# Single substitutions in a minibinder designed against AmpD

The target was 1,6-anhydro-N-acetylmuramyl-L-alanine amidase AmpD, from Pseudomonadota.

Target sequence: MWLDEGWIEEDWVHRLQSPNQDARPMGTVIDTLVVHCISLPERGRDTSLITDLFLNRLDCHAHPSFGELIGLHVSSHFLIDRDGSITQFVSCEKRAWHAGISSAMYRSNFNHFSIGIELLGDIYTPFEGAQYASLKRLALELQARYPLKYAMAHSEIAPTRKTDPGPFFDWKGLRKSNTYELQIDGL

Starting binder sequence: MRRRSDFLTPEQEEFFRAIVRKARDIPSSVLVNYAVNLSRQPEVTEEDRQFLRDIIAEVLAEQ

Backbone model:
């Protein structure tokens, strides 16, 4: 059962609210999924570091590469772990801070009208079958609630600046290869 | 005249080269499929795929 306010209230989604959120602009139509990947350190697989980042609890002195994260306030709506476990950090009715400076299809500010989904991973490594299964389940649930039209990579809305989810991410379950149009191959 | 503008725009090609530089150990077939998706072209020929493999080879040779 969905709760009002854009949280998935199911046993297959863990809720862990992030402070890194704010209101979407009034009248916003939520029509886009943005797919990311993230790991800390790069190629790392410790999910707790990602959750710590999104909750402003990351010890930025724990690794040399974390220095650039000091004072950074970011989040996504969802994180899909390697085993397919899903955590939701931000209500889908609210803006998560995942896209950064973004522009595509003559639109900008993708945080305004998109849902951000992070896969634990990196651009150098295939994603797990369990992650694709969870992504499909999640995308179907979101499509039932929101007028989703597009599925796009972070690299497609922030070209040159971002590279995720990278060459290994298989789009066949979310869209046709030559379009951004969402087409969930659920059946 | 080569078909530079027909398959990838200059911006798409530069981004693809940057990905190849960053991820040099990714199999060529994976990178080619990535560039095909990047192109948004409805049809892809073997000549297009060879063009993409040539780009990968050029970047890998830059060492």
């Amino acid at each position: 059962m969905w709760l009002d306010e854009g949280w998935i209230e199911e046993d297959w989604v863990h809720r862990l609210q992030s402070p890194n959120q704010d209101a979407r602009p009034m009248g916003t139509v939520i029509d886009t999924l943005v797919v990311h990947c993230i790991s800390l350190p790069e190629r790392g697989r410790d999910t707790s570091l990602i959750t710590d980042l999104f909750l402003n609890r990351l010890d930025c002195h724990a690794h040399p590469s974390f220095g650039e994260l000091i004072g950074l306030h970011v989040s996504s709506h969802f994180l899909i772990d390697r085993d397919g476990s899903i955590t939701q950090f931000v209500s889908c009715e609210k803006r998560a801070w995942h896209a950064g400076i973004s522009s595509a299809m003559y639109r900008s500010n993708f945080n305004h009208f998109s849902i951000g989904i992070e896969l634990l991973g990196d651009i150098y490594t295939p994603f797990e079958g369990a992650q694709y299964a969870s992504l499909k389940r999640l995308a179907l649930e979101l499509q039932a609630r929101y007028p989703l039209k597009y599925a796009m990579a972070h690299s497609e809305i922030a070209p040159t600046r971002k590279t995720d989810p990278g060459p290994f991410f298989d789009w066949k379950g979310l869209r046709k290869s030559n379009t951004y149009e969402l087409q969930i191959d659920g059946l | 005249m080569r078909r530079r503008s027909d398959f990838l725009t200059p911006e798409q090609e530069e981004f693809f080269r940057a990905i190849v530089r960053k991820a040099r150990d990714i199999p060529s077939s994976v990178l080619v499929n990535y560039a095909v998706n990047l192109s948004r072209q409805p049809e892809v020929t073997e000549e297009d795929r060879q063009f993409l493999r040539d780009i990968i080879a050029e970047v890998l040779a830059e060492q």

All structures and outcomes were computed, and none was measured in a laboratory.

## Step 1: F to W at position 15

In the binder's first helix, F15 lay against target T160. The prediction for changing it to W was much weaker binding than in the starting design, which was retained. W15 still touched T160 and also reached target S155, but its larger ring system may have been too bulky for the two surfaces to settle together.

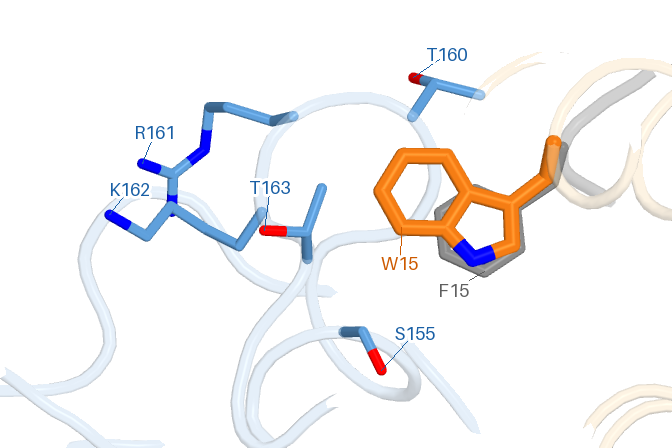
F to W at binder position 15 near target S155, T160 and T163, with the old side chain gray, the new one orange and target residues blue. Throughout, dashed lines are the polar contacts of just the one model drawn; the discussion ignores those that don't recur across predictions.

## Step 2: I to A at position 26

Binder I26, in a loop, rested on target P167 and F168. With A in its place, recognition of the target was expected to deteriorate sharply. No reliable bound arrangement emerged, probably because a lone methyl group could not cover these two nonpolar rings.

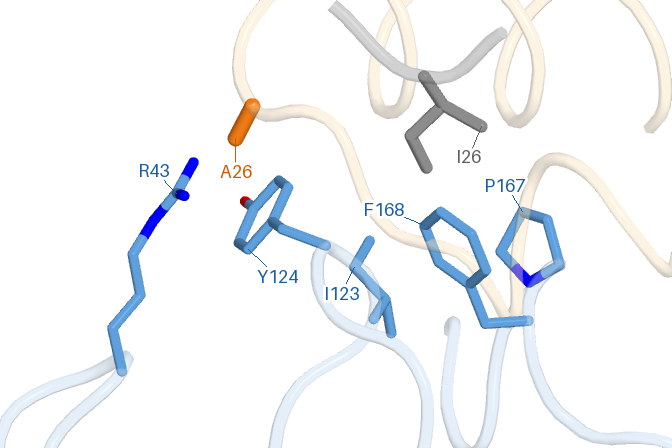
I to A at binder position 26, overlaid on the earlier design's pose, with target Y124, P167 and F168.

## Step 3: V to I at position 30

From the second helix, binder V30 also contacted target P167 and F168. When it became I, predicted binding fell far below that of the best design so far. The variant could not be placed with confidence. Since the substitution added only one carbon, the fit here was probably tight.

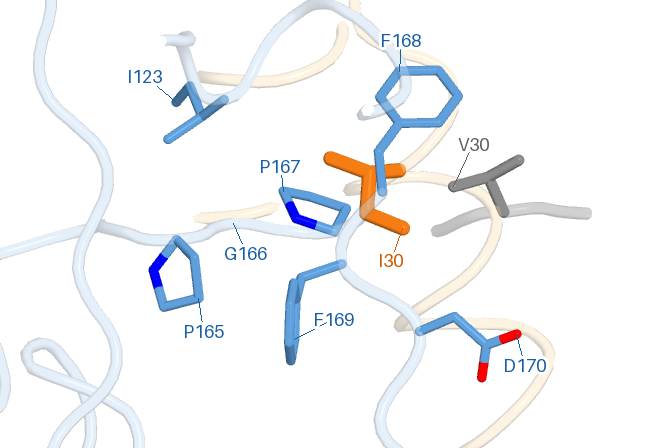
V to I at binder position 30, superimposed on the earlier design's pose, with target G166, P167 and F168.

## Step 4: K to H at position 22

Binder K22, in the first helix, lay along target I123 and Y124 and hydrogen-bonded to T163. The variant with H was modelled as a much poorer binder than the best design so far. Its position on the target was uncertain. A short, rigid imidazole presumably could not reproduce lysine's flexible hydrocarbon stem and charged tip.

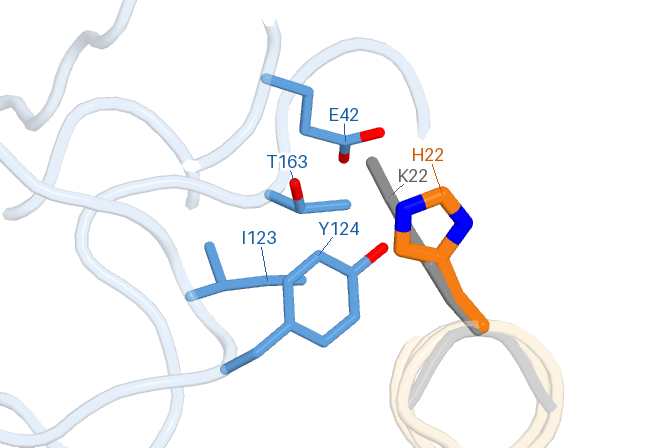
K to H at binder position 22, with target E42, I123, Y124 and T163.

## Step 5: A to M at position 23

The binder's loop residue A23 sat against target Y124. For M at this position, the computed verdict was far worse. No dependable complex was obtained, suggesting that a space suited to a methyl group could not take a long side chain.

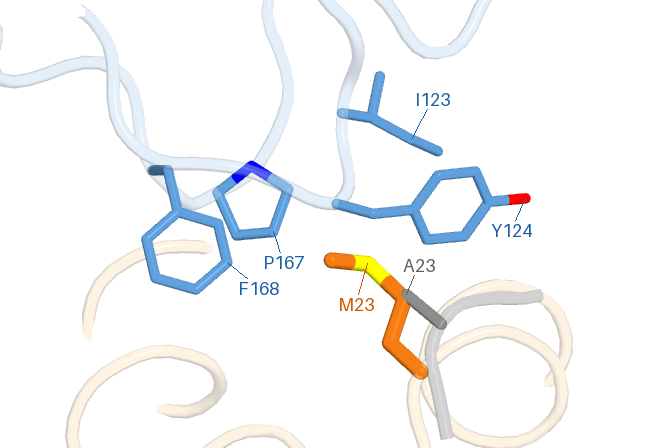
A to M at binder position 23, with target I123, Y124, P167 and F168.

## Step 6: P to F at position 27

Binder P27, also in a loop, only grazed target F168. Replacing it with F was predicted to impair recognition severely. The binding mode was left unresolved. So marginal a contact did not explain the loss, although proline's restricted backbone may have helped position the neighboring I26.

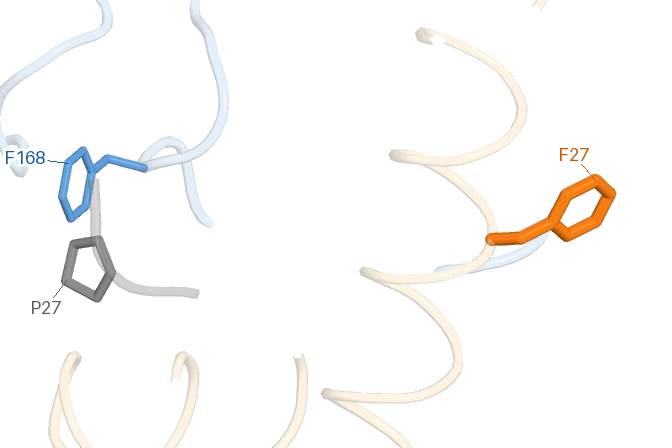
P to F at binder position 27, overlaid on the earlier design's pose, with target F168.

## Step 7: Y to Q at position 34

In the second helix, binder Y34 covered target G166 and P167. With Q there, modelled binding dropped steeply relative to the best design so far. The variant found no convincing placement. Aromatic rings stack well on proline and on the exposed backbone of glycine, and a flexible polar amide was probably a poor replacement.

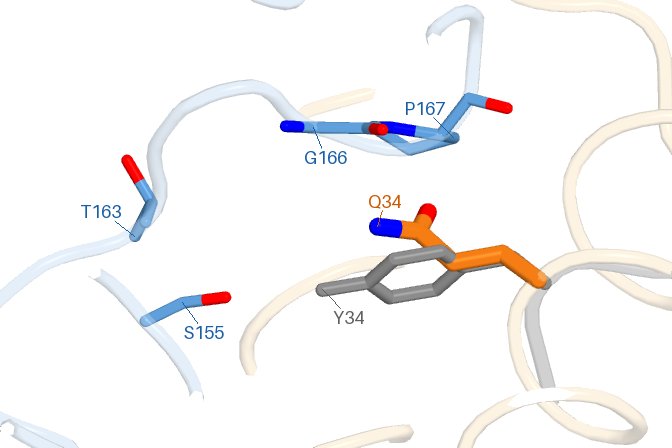
Y to Q at binder position 34, set on the earlier design's pose, with target T163, G166 and P167.

## Step 8: R to E at position 40

Binder R40, in a loop, formed a salt bridge with target E156, leaned on N178 and Y180, and hydrogen-bonded to the backbone of T179. It also lay near the like charge of target R175. The variant with E was expected to bind far less well than the best design so far. No trustworthy pose resulted. The carboxylate may have been repelled by E156 while offering little surface to N178 and Y180.

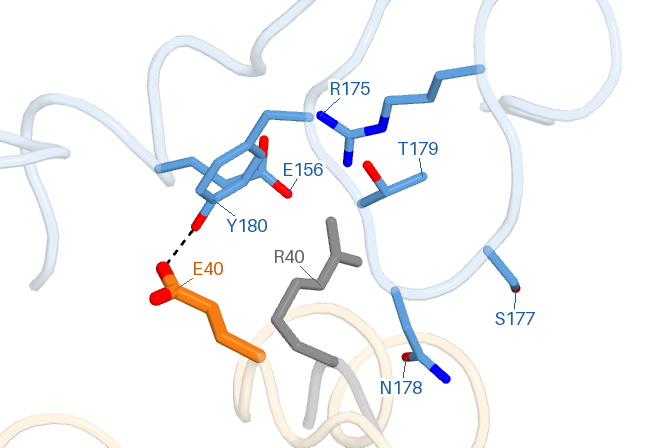
R to E at binder position 40, with target E156, R175, N178, T179 and Y180.

## Step 9: K to Y at position 22

This step changed binder K22, with its contacts to target I123, Y124 and T163, to Y. The prediction was much weaker binding. As with histidine, the complex was poorly defined, so the site appeared to prefer a slender, positively charged chain to either ring.

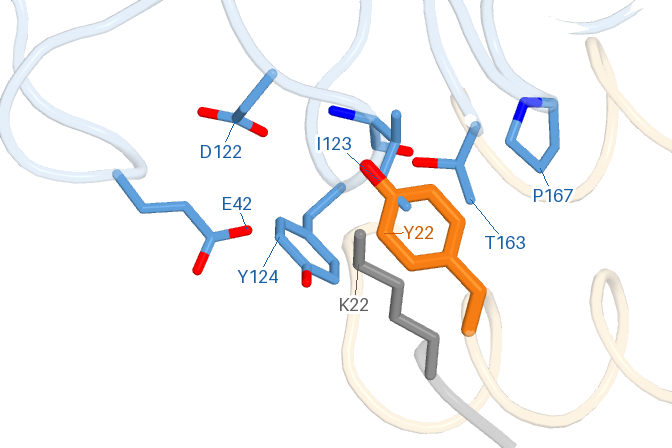
K to Y at binder position 22, overlaid on the earlier design's pose, with target E42, I123, Y124 and T163.

## Step 10: Q to E at position 41

The binder's loop residue Q41 made only glancing contact with target N178. On substitution with E, recognition was predicted to decline. E41 made a backbone hydrogen bond to N178, so the contacts did not account for the decline.

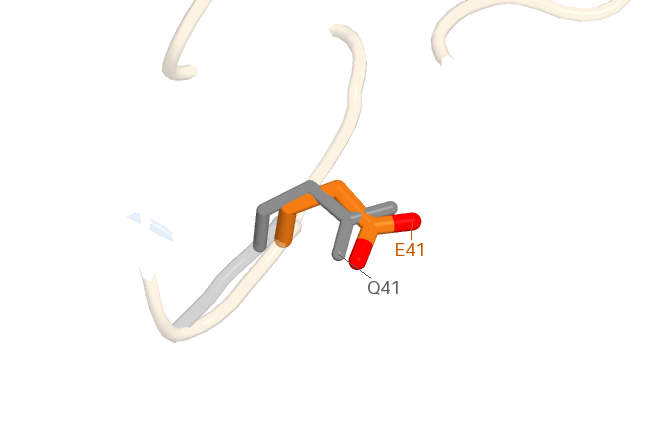
Q to E at binder position 41, with no target residue near enough to be drawn.

## Step 11: Q to M at position 41

Binder Q41, at the fringe of target N178, was next changed to M. Computed binding weakened relative to the best design so far. M41 brushed N178 much as glutamine had, leaving no evident reason why both a charged and a nonpolar replacement lost ground.

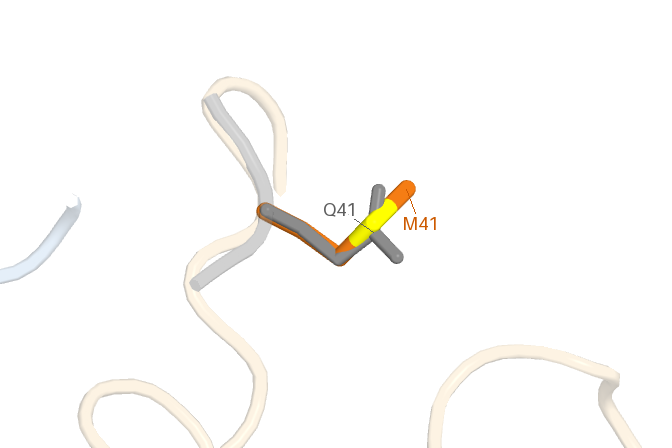
Q to M at binder position 41, where no target residue lies close enough to be shown.

## Step 12: I to A at position 19

In the first helix, binder I19 nestled against target T163 and P167. The variant with A was predicted to be a far weaker binder than the best design so far. It could not be positioned reliably. As at position 26, trimming an isoleucine probably removed needed nonpolar contact around P167.

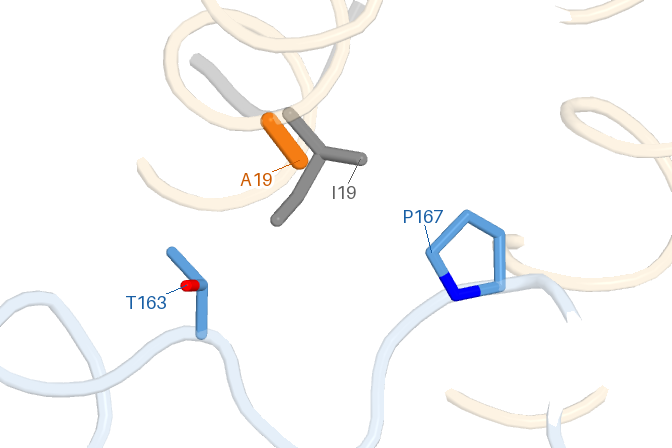
I to A at binder position 19, with target T163 and P167.

## Step 13: V to M at position 30

Binder V30, resting on target P167 and F168, was changed to M. The computed outcome was far worse, and the starting design remained the best design so far. No credible pose was found. Both branched isoleucine and flexible methionine had now fared badly here, pointing to size as the likely constraint.

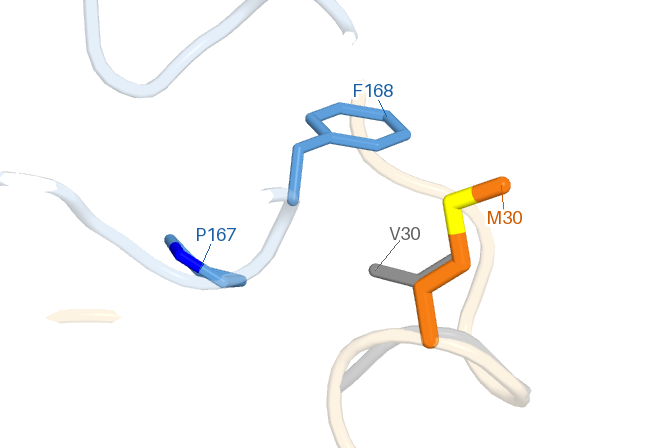
V to M at binder position 30, superimposed on the earlier design's pose, with target P167 and F168.

## Step 14: R to F at position 40

Here F replaced binder R40, which paired with target E156, lay near R175 and contacted N178, T179 and Y180. Recognition of the target was expected to improve, and the substitution was carried forward.

F40 lay against N178, T179 and Y180, while binder F15 gained a contact with target T163. The salt bridge and backbone hydrogen bond were lost and thus appeared dispensable. Taken with the result for glutamate, this suggested that a broad, neutral side chain suited the site, covering the loop without facing a like charge at either E156 or R175.

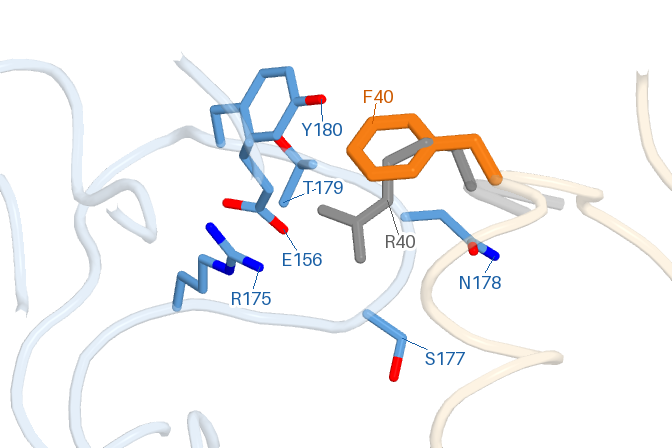
R to F at binder position 40, with target E156, R175, N178, T179 and Y180.

## Step 15: F to S at position 15

In the design carrying F40, binder F15 touched target T160 and T163. When it became S, predicted binding improved over the best design so far, and this substitution was also kept.

S15 contacted target P159 instead. Elsewhere on the binder, E11 reached target P159, A18 met T160, and K22 formed a salt bridge with E42. Removing the ring may have let the first helix settle more closely, consistent with the poor result for the larger tryptophan.

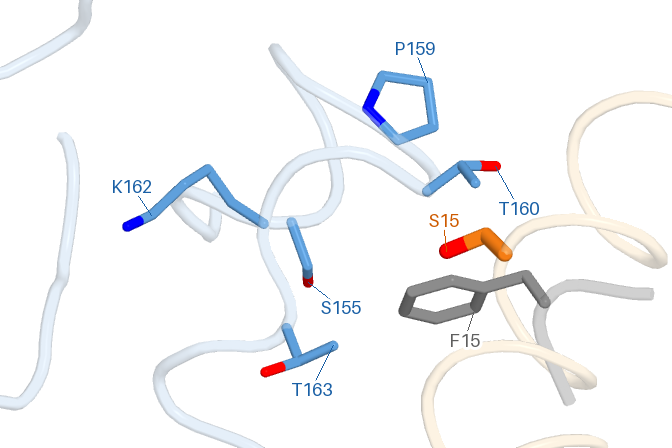
F to S at binder position 15, with target P159, T160 and T163.

## Step 16: L to I at position 31

In the second helix, binder L31 abutted target P167. The variant with I was modelled as a much worse binder than the best design so far, which carried S15 and F40. I31 still touched P167, so the contacts offered no explanation. Branching closer to the backbone may have disturbed the helix or its packing.

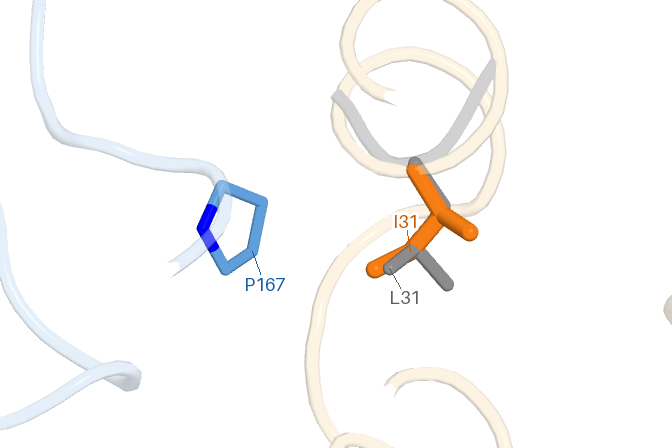
L to I at binder position 31, with target P167.

## Step 17: A to K at position 23

Binder A23, still against target Y124, was changed to K. The prediction was a large loss of binding, and the substitution was discarded. No well-defined complex emerged. Lysine and methionine differ in charge but are both long, so crowding was the simplest explanation for the two results.

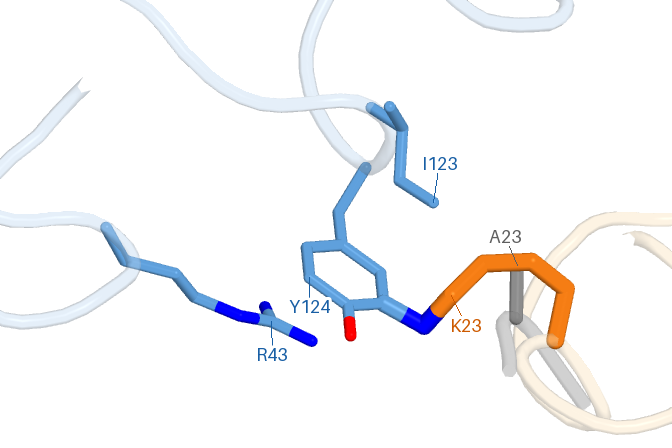
A to K at binder position 23, with target R43, I123 and Y124.

## The final design and what the target favors

The best design overall combined R to F at position 40 with F to S at position 15. Its interface was modelled with confidence, and it was predicted to bind far better than the starting design.

Final binder sequence: MRRRSDFLTPEQEESFRAIVRKARDIPSSVLVNYAVNLSFQPEVTEEDRQFLRDIIAEVLAEQ

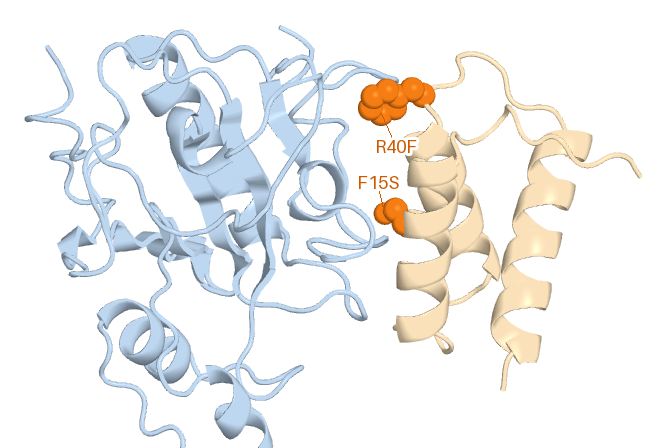
The whole final complex, with the target pale blue, the binder pale orange and the side chains that differ from the start as orange spheres.

The predictions favored a closely fitted nonpolar center around target G166, P167 and F168, supplied by binder I19, I26, V30, L31 and Y34. This called for substantial aliphatic side chains at 19 and 26, compact valine at 30, leucine rather than its isomer at 31, and an aromatic ring at 34. Beside target Y124, they favored a small residue at binder position 23 and a flexible lysine at 22, which also reached target E42. Binder D25 paired with target R43 in the final model, but its contribution was not tested.

At the edges, the predictions favored small serine at binder position 15, near target P159, and neutral, aromatic phenylalanine at 40, against target N178 to Y180. Binder P27 and Q41 were best left alone despite their scant contacts. The changes to avoid were added bulk at 15, 23 or 30, truncation at 19 or 26, rings at 22, loss of the ring at 34, and a negative charge at 40.